Substitutions in a minibinder against kelch-like protein 15

Target, kelch-like protein 15 from Dasyuridae: MEGDVQRFTSSNHDASVSAGFRALYDRGLLLDVTLVIDEQQFRAHKVLLATQSDYFKKMFTTESQEGEQKPIPLHDLTATAFNHLLKFMYFGYIELSMNTVYEILQGAINIKLKEVVNFCCSFLLSKISLENSGEILKFLDEFGVNMEGAREKLFS

Starting binder: SDERLAEALIEVLIRIARIALPGNPEIERLIRELRRARTPRAQKRVLRRILAYVKTQESDDDYIRILLNIIQAIIRQMLVLLDKVEREQRARGQ

Modelled complex:
């Protein structure tokens, strides 16, 4: 039989690729985009962002490809939120607290990081108590209602 | 009380479900069953049916997909709370 081919598969390939992007990021090598949020600059790799976020995938595959290094302003999220979200995209973890979760959630929605949205909502629900239920439920309800346009009263 | 919190979660669940699945007759039927459930056991039974139904729903809209995931997270937390309510009721002689 011609075409006797044996496949050997690395058990570490995914981790090696991820570590490679992190090393390039930490050393500032091959960075090809600058994003501006609240006058703060964030540098990154377009291809990494595009693999992690459909928002960036659309942005970097449907815009002019003039090779331009112009900073790209991002709206509707905070620099604090994006710092956490950028770390998630490169390093695969996110740290949540009641001080940051709402900003991070809004940012994750805006750049379409569905896993982070799920983590934020799960975090909020895991912290729910009688004392904070009005705040958390109001936010979750406003999230659903305001993104559909209608305002709703929240119980508390 | 955990009972009050569960009731508050039910109201948020219903509102988000109607935004995610507007005019959906199956979800409206399940909502009516949930409102009629008077015991933690009955409430959990209906919530599991809502969870199963929501898991079958797909959308091309990223916003709707996020809402469907939030519905699932709410239900999972409600199941935890209702387990606690049920255990507390049994400890008091049911």
């Amino acid at each position: 039989m011609e075409g006797d081919v044996q496949r050997f598969t690395s058990s570490n390939h995914d981790a090696s690729v991820s570590a490679g992007f992190r090393a390039l990021y930490d050393r500032g090598l091959l960075l090809d985009v600058t994003l501006v949020i609240d006058e703060q600059q964030f540098r990154a790799h377009k291809v990494l962002l595009a693999t992690q976020s459909d928002y960036f995938k659309k942005m970097f595959t449907t815009e002019s490809q003039e090779g331009e290094q112009k900073p790209i302003p991002l709206h509707d999220l905070t620099a604090t939120a994006f710092n956490h979200l950028l770390k998630f995209m490169y390093f695969g973890y996110i740290e949540l607290s009641m001080n940051t979760v709402y900003e991070i959630l809004q940012g994750a929605i805006n750049i379409k990081l569905k896993e982070v949205v799920n983590f934020c909502c799960s975090f909020l629900l895991s912290k729910i108590s009688l004392e904070n239920s009005g705040e958390i439920l109001k936010f979750l309800d406003e999230f659903g209602v305001n993104m559909e346009g209608a305002r709703e009263k929240l119980f508390s | 009380s955990d009972e009050r919190l569960a009731e508050a979660l039910i109201e948020v669940l219903i509102r988000i479900a109607r935004i995610a699945l507007p005019g959906n007759p199956e979800i409206e039927r399940l909502i009516r069953e949930l409102r009629r459930a008077r015991t933690p056991r009955a409430q959990k039974r209906v919530l599991r049916r809502i969870l199963a139904y929501v898991k079958t729903q797909e959308s091309d809209d990223d916003y709707i997909r996020i809402l469907l995931n939030i519905i699932q997270a709410i239900i999972r937390q409600m199941l935890v709370l209702l387990d606690k309510v049920e255990r507390e009721q049994r400890a008091r002689g049911q």

None of these binders has been made or tested; their structures and binding outcomes are all predictions.

1. Can you tell me how binding shifts, if at all, with Val12Ile/Arg15Leu/Ile19Thr in the starting binder? Result: predicted binding shifts downward. In the binder's first helix, Val12 rests on target Leu137, Arg15 forms a salt bridge with target Asp141, and Ile19 lies against target Gly144 and Val145. The variant cannot be placed reliably. Leucine's inability to form that bridge may matter, though the substitutions are not separated. The start remains the running best.

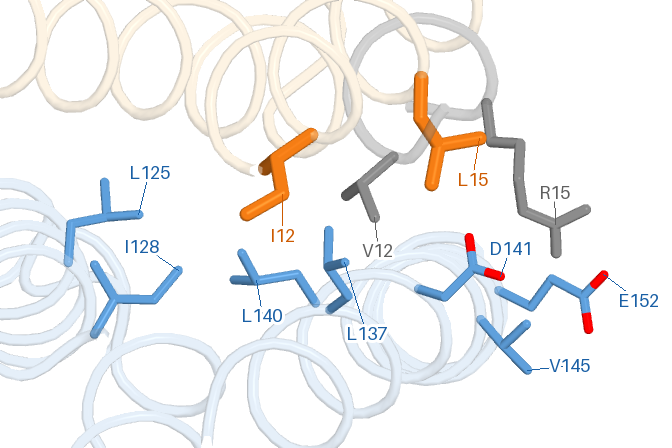
Val12Ile and Arg15Leu, with old side chains in gray, new ones in orange, and target residues including Leu137 and Asp141 in blue. These views use one predicted model apiece and draw its polar contacts as dashes; some don't hold up in repeat predictions, and the text doesn't count them.

2. What's the verdict on Ile19Ser? Result: very favourable, with a large predicted gain. Serine trades isoleucine's packing for a hydrogen bond to the backbone of target Gly144. Binder Ile16 now meets that glycine too, and binder Tyr63 hydrogen-bonds to the backbone of target Phe143. In this pose, a small polar residue seems to suit the target's accessible backbone. This becomes the running best.

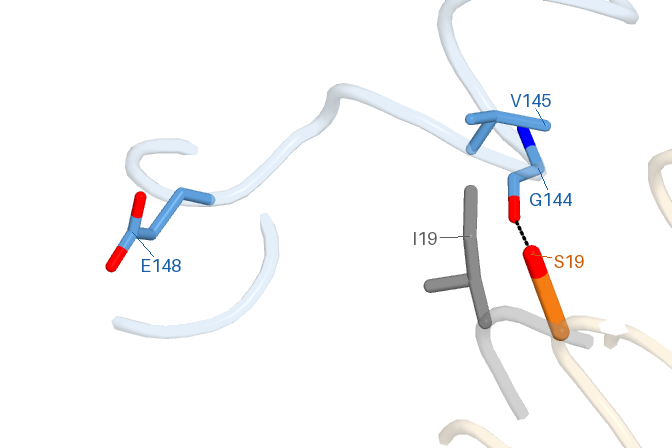
Ile19Ser with target Gly144, Val145 and Glu148.

3. How does Ala73Gln fare against the target compared with the running best? Result: it is predicted to fare worse. At this spot in the binder's fourth helix, both residues only graze target Ser122 and Leu125, so the extra length adds no packing. Meanwhile binder Ile16 loses contact with target Gly144, which may explain the decline.

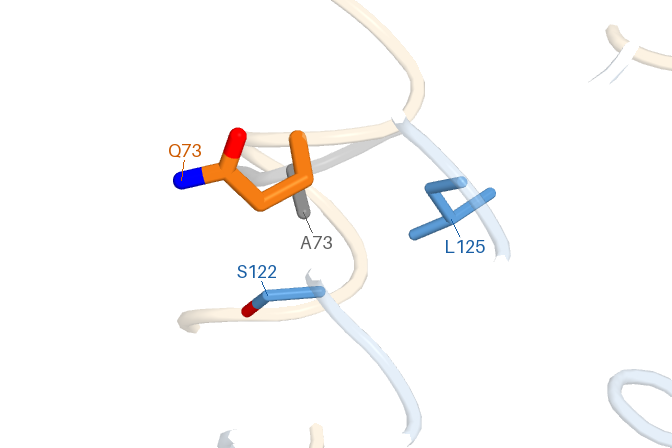
Ala73Gln with target Ser122 and Leu125.

4. Is this a worse binder after Arg15Leu/Ser19Met/Ile66Trp? Result: yes, it is predicted to bind far worse. No dependable pose emerges. The round replaces the residues bonded to target Asp141 and Gly144, and puts a bulky ring where binder Ile66 fits against target Lys114, Phe143 and Phe155. Lost polar bonds or crowding could be responsible.

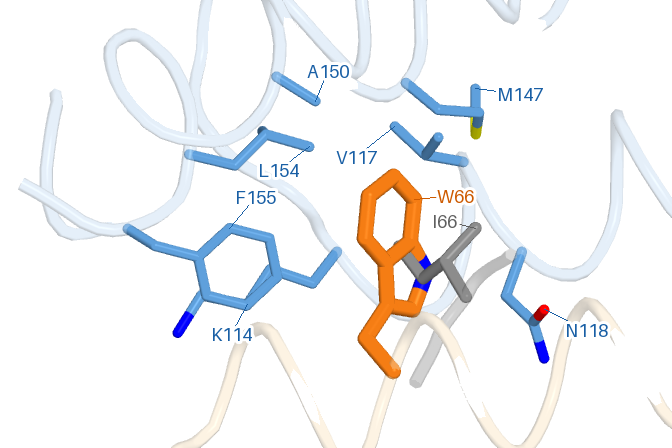
Ile66Trp with target Lys114, Val117 and Phe155.

5. How does binding shift, if at all, with Leu5Glu? Result: predicted binding shifts sharply downward. Binder Leu5, early in the first helix, lies against target loop residues Ile128 and Ser129. With glutamate the binder has no settled placement, probably because burying a charge against this loop is costly.

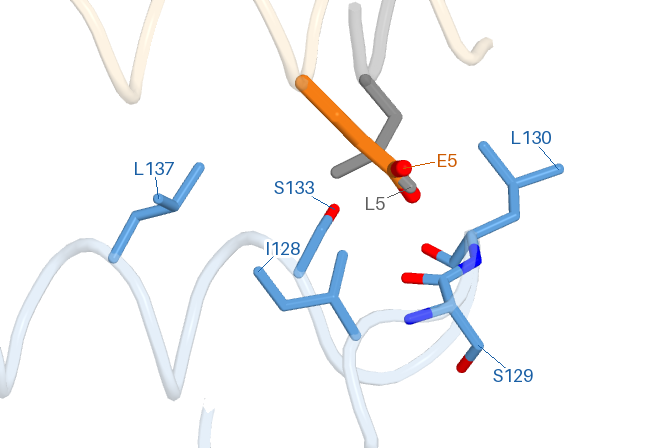
Leu5Glu with target Ile128, Ser129 and Leu130.

6. What's the verdict on Val12Trp/Asp61Gln/Tyr63Gln/Ile74Met? Result: unfavourable, with much weaker predicted binding. Binder Asp61, in a loop, pairs with target Arg151, while binder Tyr63 bonds to target Phe143 and leans on Arg151 and Phe155. Glutamines remove both charge and ring, and the other substitutions alter the side chains facing target Leu137 and Leu125. The pose becomes uncertain, and no single cause can be picked out.

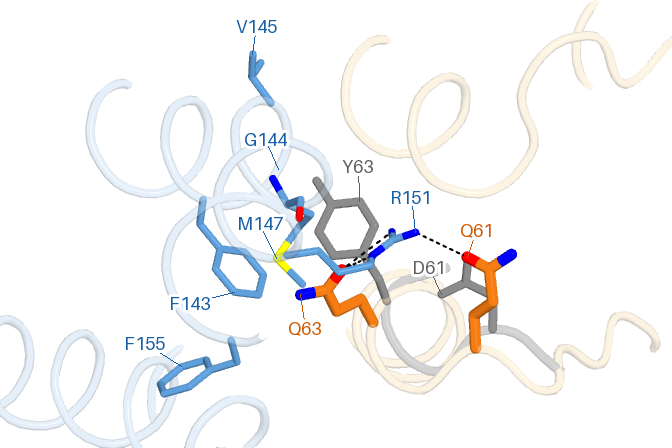
Tyr63Gln and Asp61Gln with target Phe143, Arg151 and Phe155.

7. How does Ser1Val/Leu9Arg/Leu67Gln/Ile74Val fare beside the running best? Result: far worse, by prediction. Binder Ser1 only brushes target Leu130, but Leu9 meets target Leu137, Leu67 covers target Phe143 and Gly144, and Ile74 meets target Leu125. Making two of these polar and shortening the third plausibly erodes the hydrophobic face, although there is no trustworthy pose to confirm it.

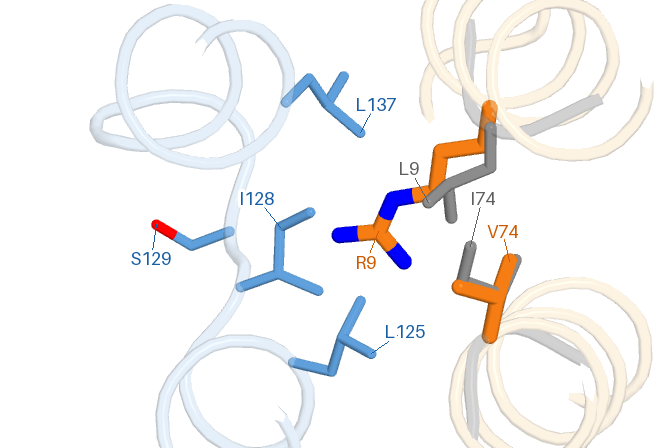
Leu9Arg and Ile74Val, overlaid on the earlier pose, with target Leu125 and Leu137.

8. Is this a worse binder after Leu9Lys/Val12Ile/Ile16Leu/Ser19Ala? Result: no, it is predicted to bind better. The pose shifts. Where valine reached only target Leu137, binder Ile12 nestles among target Ile128, Ile136, Leu137 and Leu140. Binder position 9 moves from target Leu137 to Ile128, binder Glu11 gains target Leu137, and binder Arg15 now lies across target Leu137 and Leu140. In exchange, binder positions 16 and 19 let go of target Gly144, Tyr63 loses its hydrogen bond, and Ile66 leaves target Phe143 and Phe155. Fuller packing along the first helix may outweigh these losses, but the credit is shared. All four substitutions enter the running best.

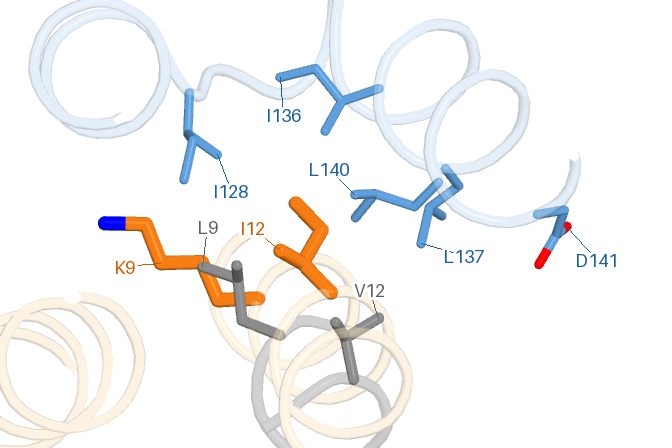
Val12Ile and Leu9Lys with target Ile128, Ile136, Leu137 and Leu140.

9. Which way does binding shift, if at all, with Arg4Phe/Asp62Pro/Ile74Met? Result: steeply downward in the prediction. Binder Arg4 rests on target Leu130, Ile74 on target Leu125, and Asp62 forms a salt bridge with target Lys114. The variant finds no clear seat. Proline removes that charge pair and restricts the backbone near the start of the fourth helix, making it one suspect among three.

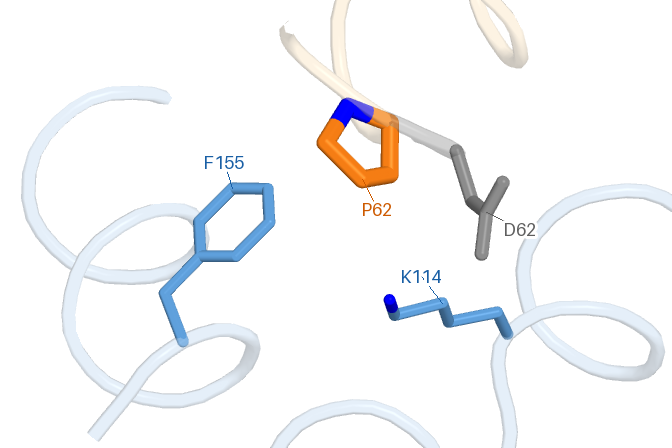
Asp62Pro with target Lys114 and Phe155.

10. What's the verdict on Arg15Tyr? Result: unfavourable, with far weaker computed binding. Binder Arg15 does two jobs, lying along target Leu137 and Leu140 while pairing its charge with target Asp141. Tyrosine offers a stiff, uncharged ring, and the pose is no longer dependable. The site appears to need arginine's charge, its flexible reach, or both.

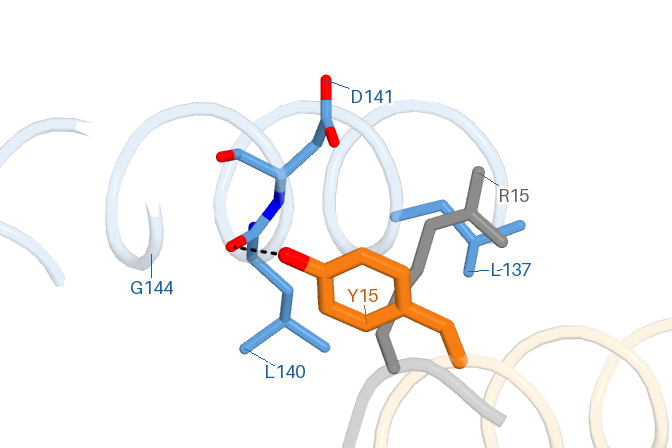
Arg15Tyr with target Leu137, Leu140 and Asp141.

11. How does Lys9Met/Ile70Thr/Gln77Leu fare compared with the running best? Result: it is expected to fare much worse. Beforehand, binder Lys9 contacts target Ile128, Ile70 sits on target Cys121 and Leu125, and Gln77 skims that same leucine. Afterward the binder cannot be positioned with confidence, and the contacts do not reveal which substitution is responsible.

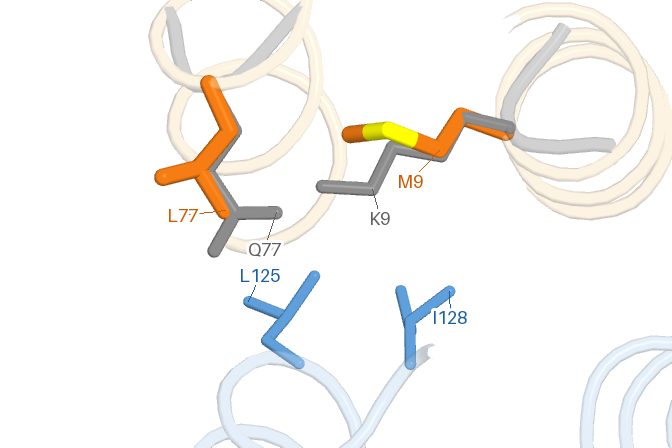
Gln77Leu and Lys9Met, overlaid on the earlier pose, with target Leu125 and Ile128.

12. Is this a worse binder after Ile66His? Result: yes, far worse as modelled. Binder Ile66 fits against target Lys114 and Val117, whereas the histidine variant has no reliable pose. A flat, polar ring is presumably a poor replacement for a branched hydrocarbon against this target helix.

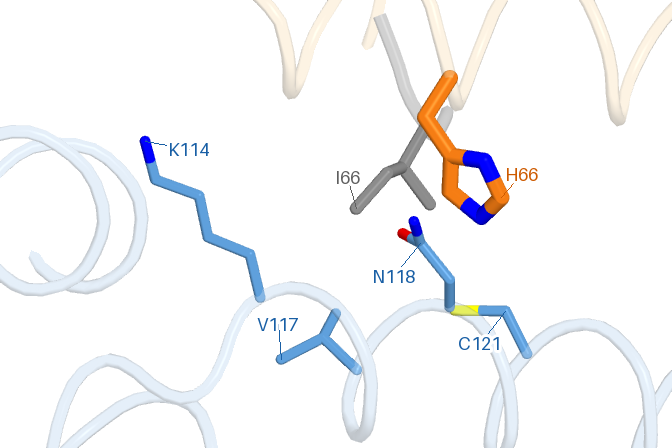
Ile66His with target Lys114, Val117 and Asn118.

13. Can you say how binding shifts, if at all, with Ser1Leu/Tyr63Asp/Gln77Lys? Result: predicted binding shifts far downward. Binder Ser1 and Gln77 make only glancing contact, while Tyr63 rests on target Ile109 in the running best. A negative charge beside that hydrophobic residue could be the trouble, but the variant's placement is unresolved and the other substitutions may contribute.

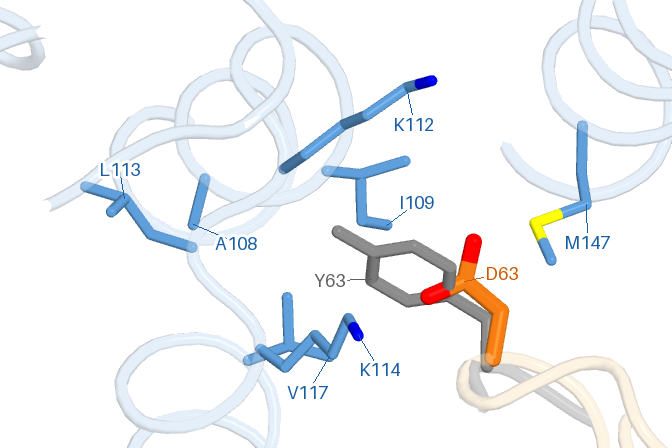
Tyr63Asp, overlaid on the earlier pose, with target Ile109, Lys114 and Val117.

14. What's the verdict on Arg4Gln/Asp61Glu/Asp62Ala? Result: unfavourable, with a large predicted loss. Binder Gln4 still touches target Leu130, and Glu61 keeps the salt bridge to target Arg151 while losing target Phe155. Binder Ala62 gives up both packing and charge pairing with target Lys114. That looks the likeliest cause, though no round isolates it.

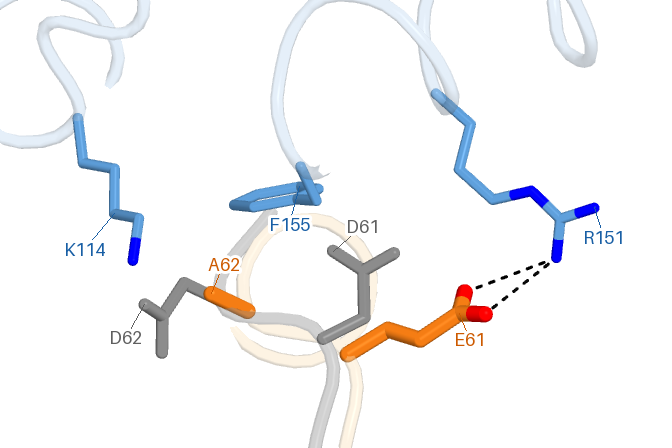
Asp61Glu and Asp62Ala with target Lys114, Arg151 and Phe155.

15. Briefly, how does Ala19Ile fare beside the running best? Result: it is predicted to fare better. Alanine has no lasting contact, whereas isoleucine reaches target Phe143 and Gly144, and binder Leu16 settles onto target Leu140. Serine beat isoleucine here in round 2, so the preference seems to depend on the neighbours and pose, both changed in round 8. Ile19 joins the running best.

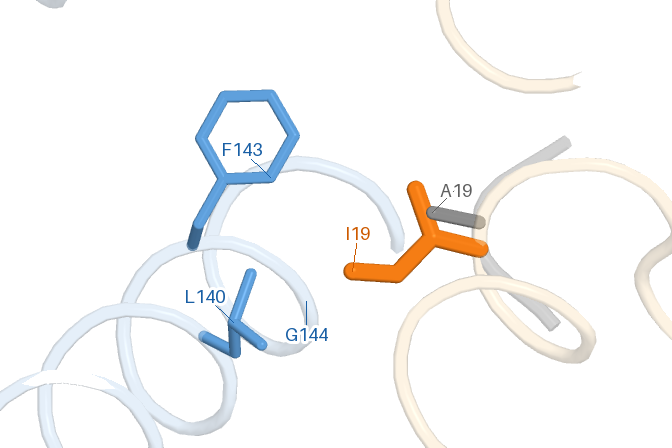
Ala19Ile with target Leu140, Phe143 and Gly144.

16. Is this a worse binder after Tyr63Ile/Ile70Thr/Ile74Leu? Result: no, it is predicted to bind better. Binder Tyr63, by now against target Lys114 and Val117, gives way to an isoleucine touching only Val117. Binder Thr70 keeps target Cys121 and adds Leu125, which binder position 74 still covers. Binder Ile19 gains target Leu140, while Gln77 loosens from target Leu125. The fourth helix may fit more comfortably, though these modest changes single out no cause. All three pass into the running best, including the Ile70Thr seen in different company in round 11.

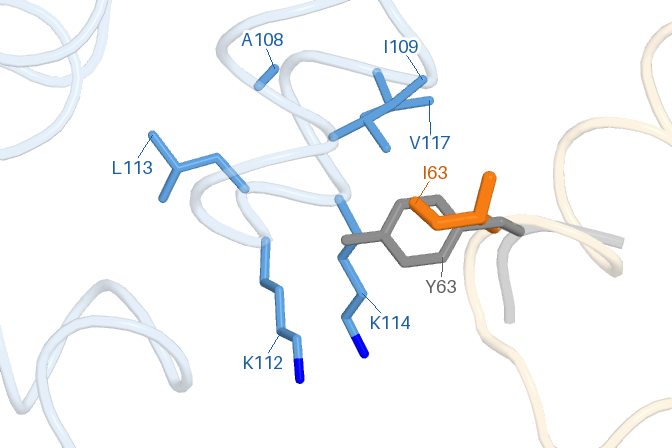
Tyr63Ile with target Ile109, Lys114 and Val117.

17. How does binding shift, if at all, with Arg4Tyr/Leu16Lys/Ile19Val/Gln77Val? Result: computed binding drops a long way. Binder Leu16 and Ile19 both cover target Leu140, so adding a charge and trimming its neighbour plausibly spoils that hydrophobic patch. Without a credible pose, the substitutions beside target Leu130 and Leu125 cannot be excluded as causes.

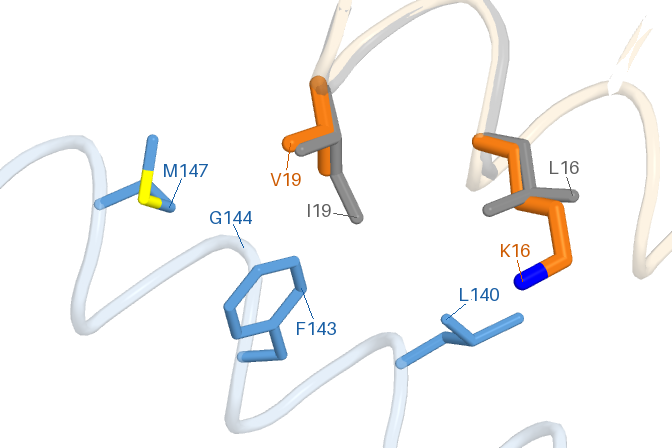
Ile19Val and Leu16Lys, overlaid on the earlier pose, with target Leu140, Phe143 and Gly144.

The overall best is the design from round 16, predicted to bind far better than the start: SDERLAEAKIEILIRLARIALPGNPEIERLIRELRRARTPRAQKRVLRRILAYVKTQESDDDIIRILLNTIQALIRQMLVLLDKVEREQRARGQ

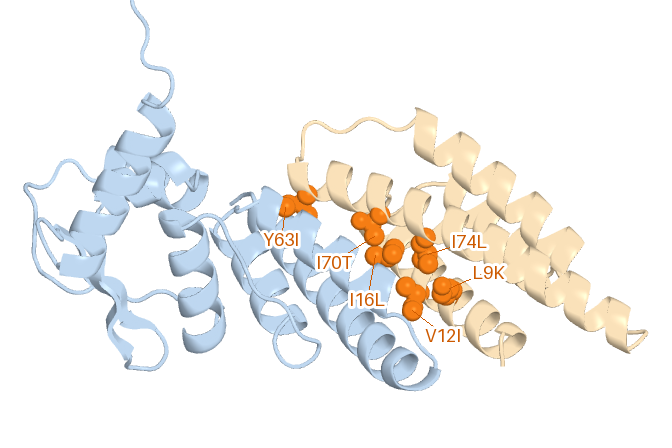
The final complex, with the target pale blue, the binder pale orange, and side chains that differ from the start as orange spheres.

What, then, does this target want? The predictions favour two largely hydrophobic helical faces, each with a salt bridge. On the binder's first helix, they favour aliphatic residues at 5, 12, 16 and 19, covering the target's Ile128 to Leu130 stretch and its Ile136, Leu137, Leu140 and Phe143, with Arg15 reaching target Asp141. The long side chains of binder Arg4, Lys9 and Glu11 add packing. Position 19 depends on context: serine is preferred in the earlier pose, and isoleucine beats alanine in the later one.

On the binder's fourth helix, the predictions favour an acidic Asp62 opposite target Lys114, branched Ile63 and Ile66 against target Val117, and compact Thr70 with Leu74 over target Leu125. They disfavour glutamate at binder position 5, tyrosine at 15, histidine at 66 and, less severely, glutamine at 73. Losing binder Asp62 or placing a charge at 16 or 63 also looks risky, although that evidence comes only from combined substitutions.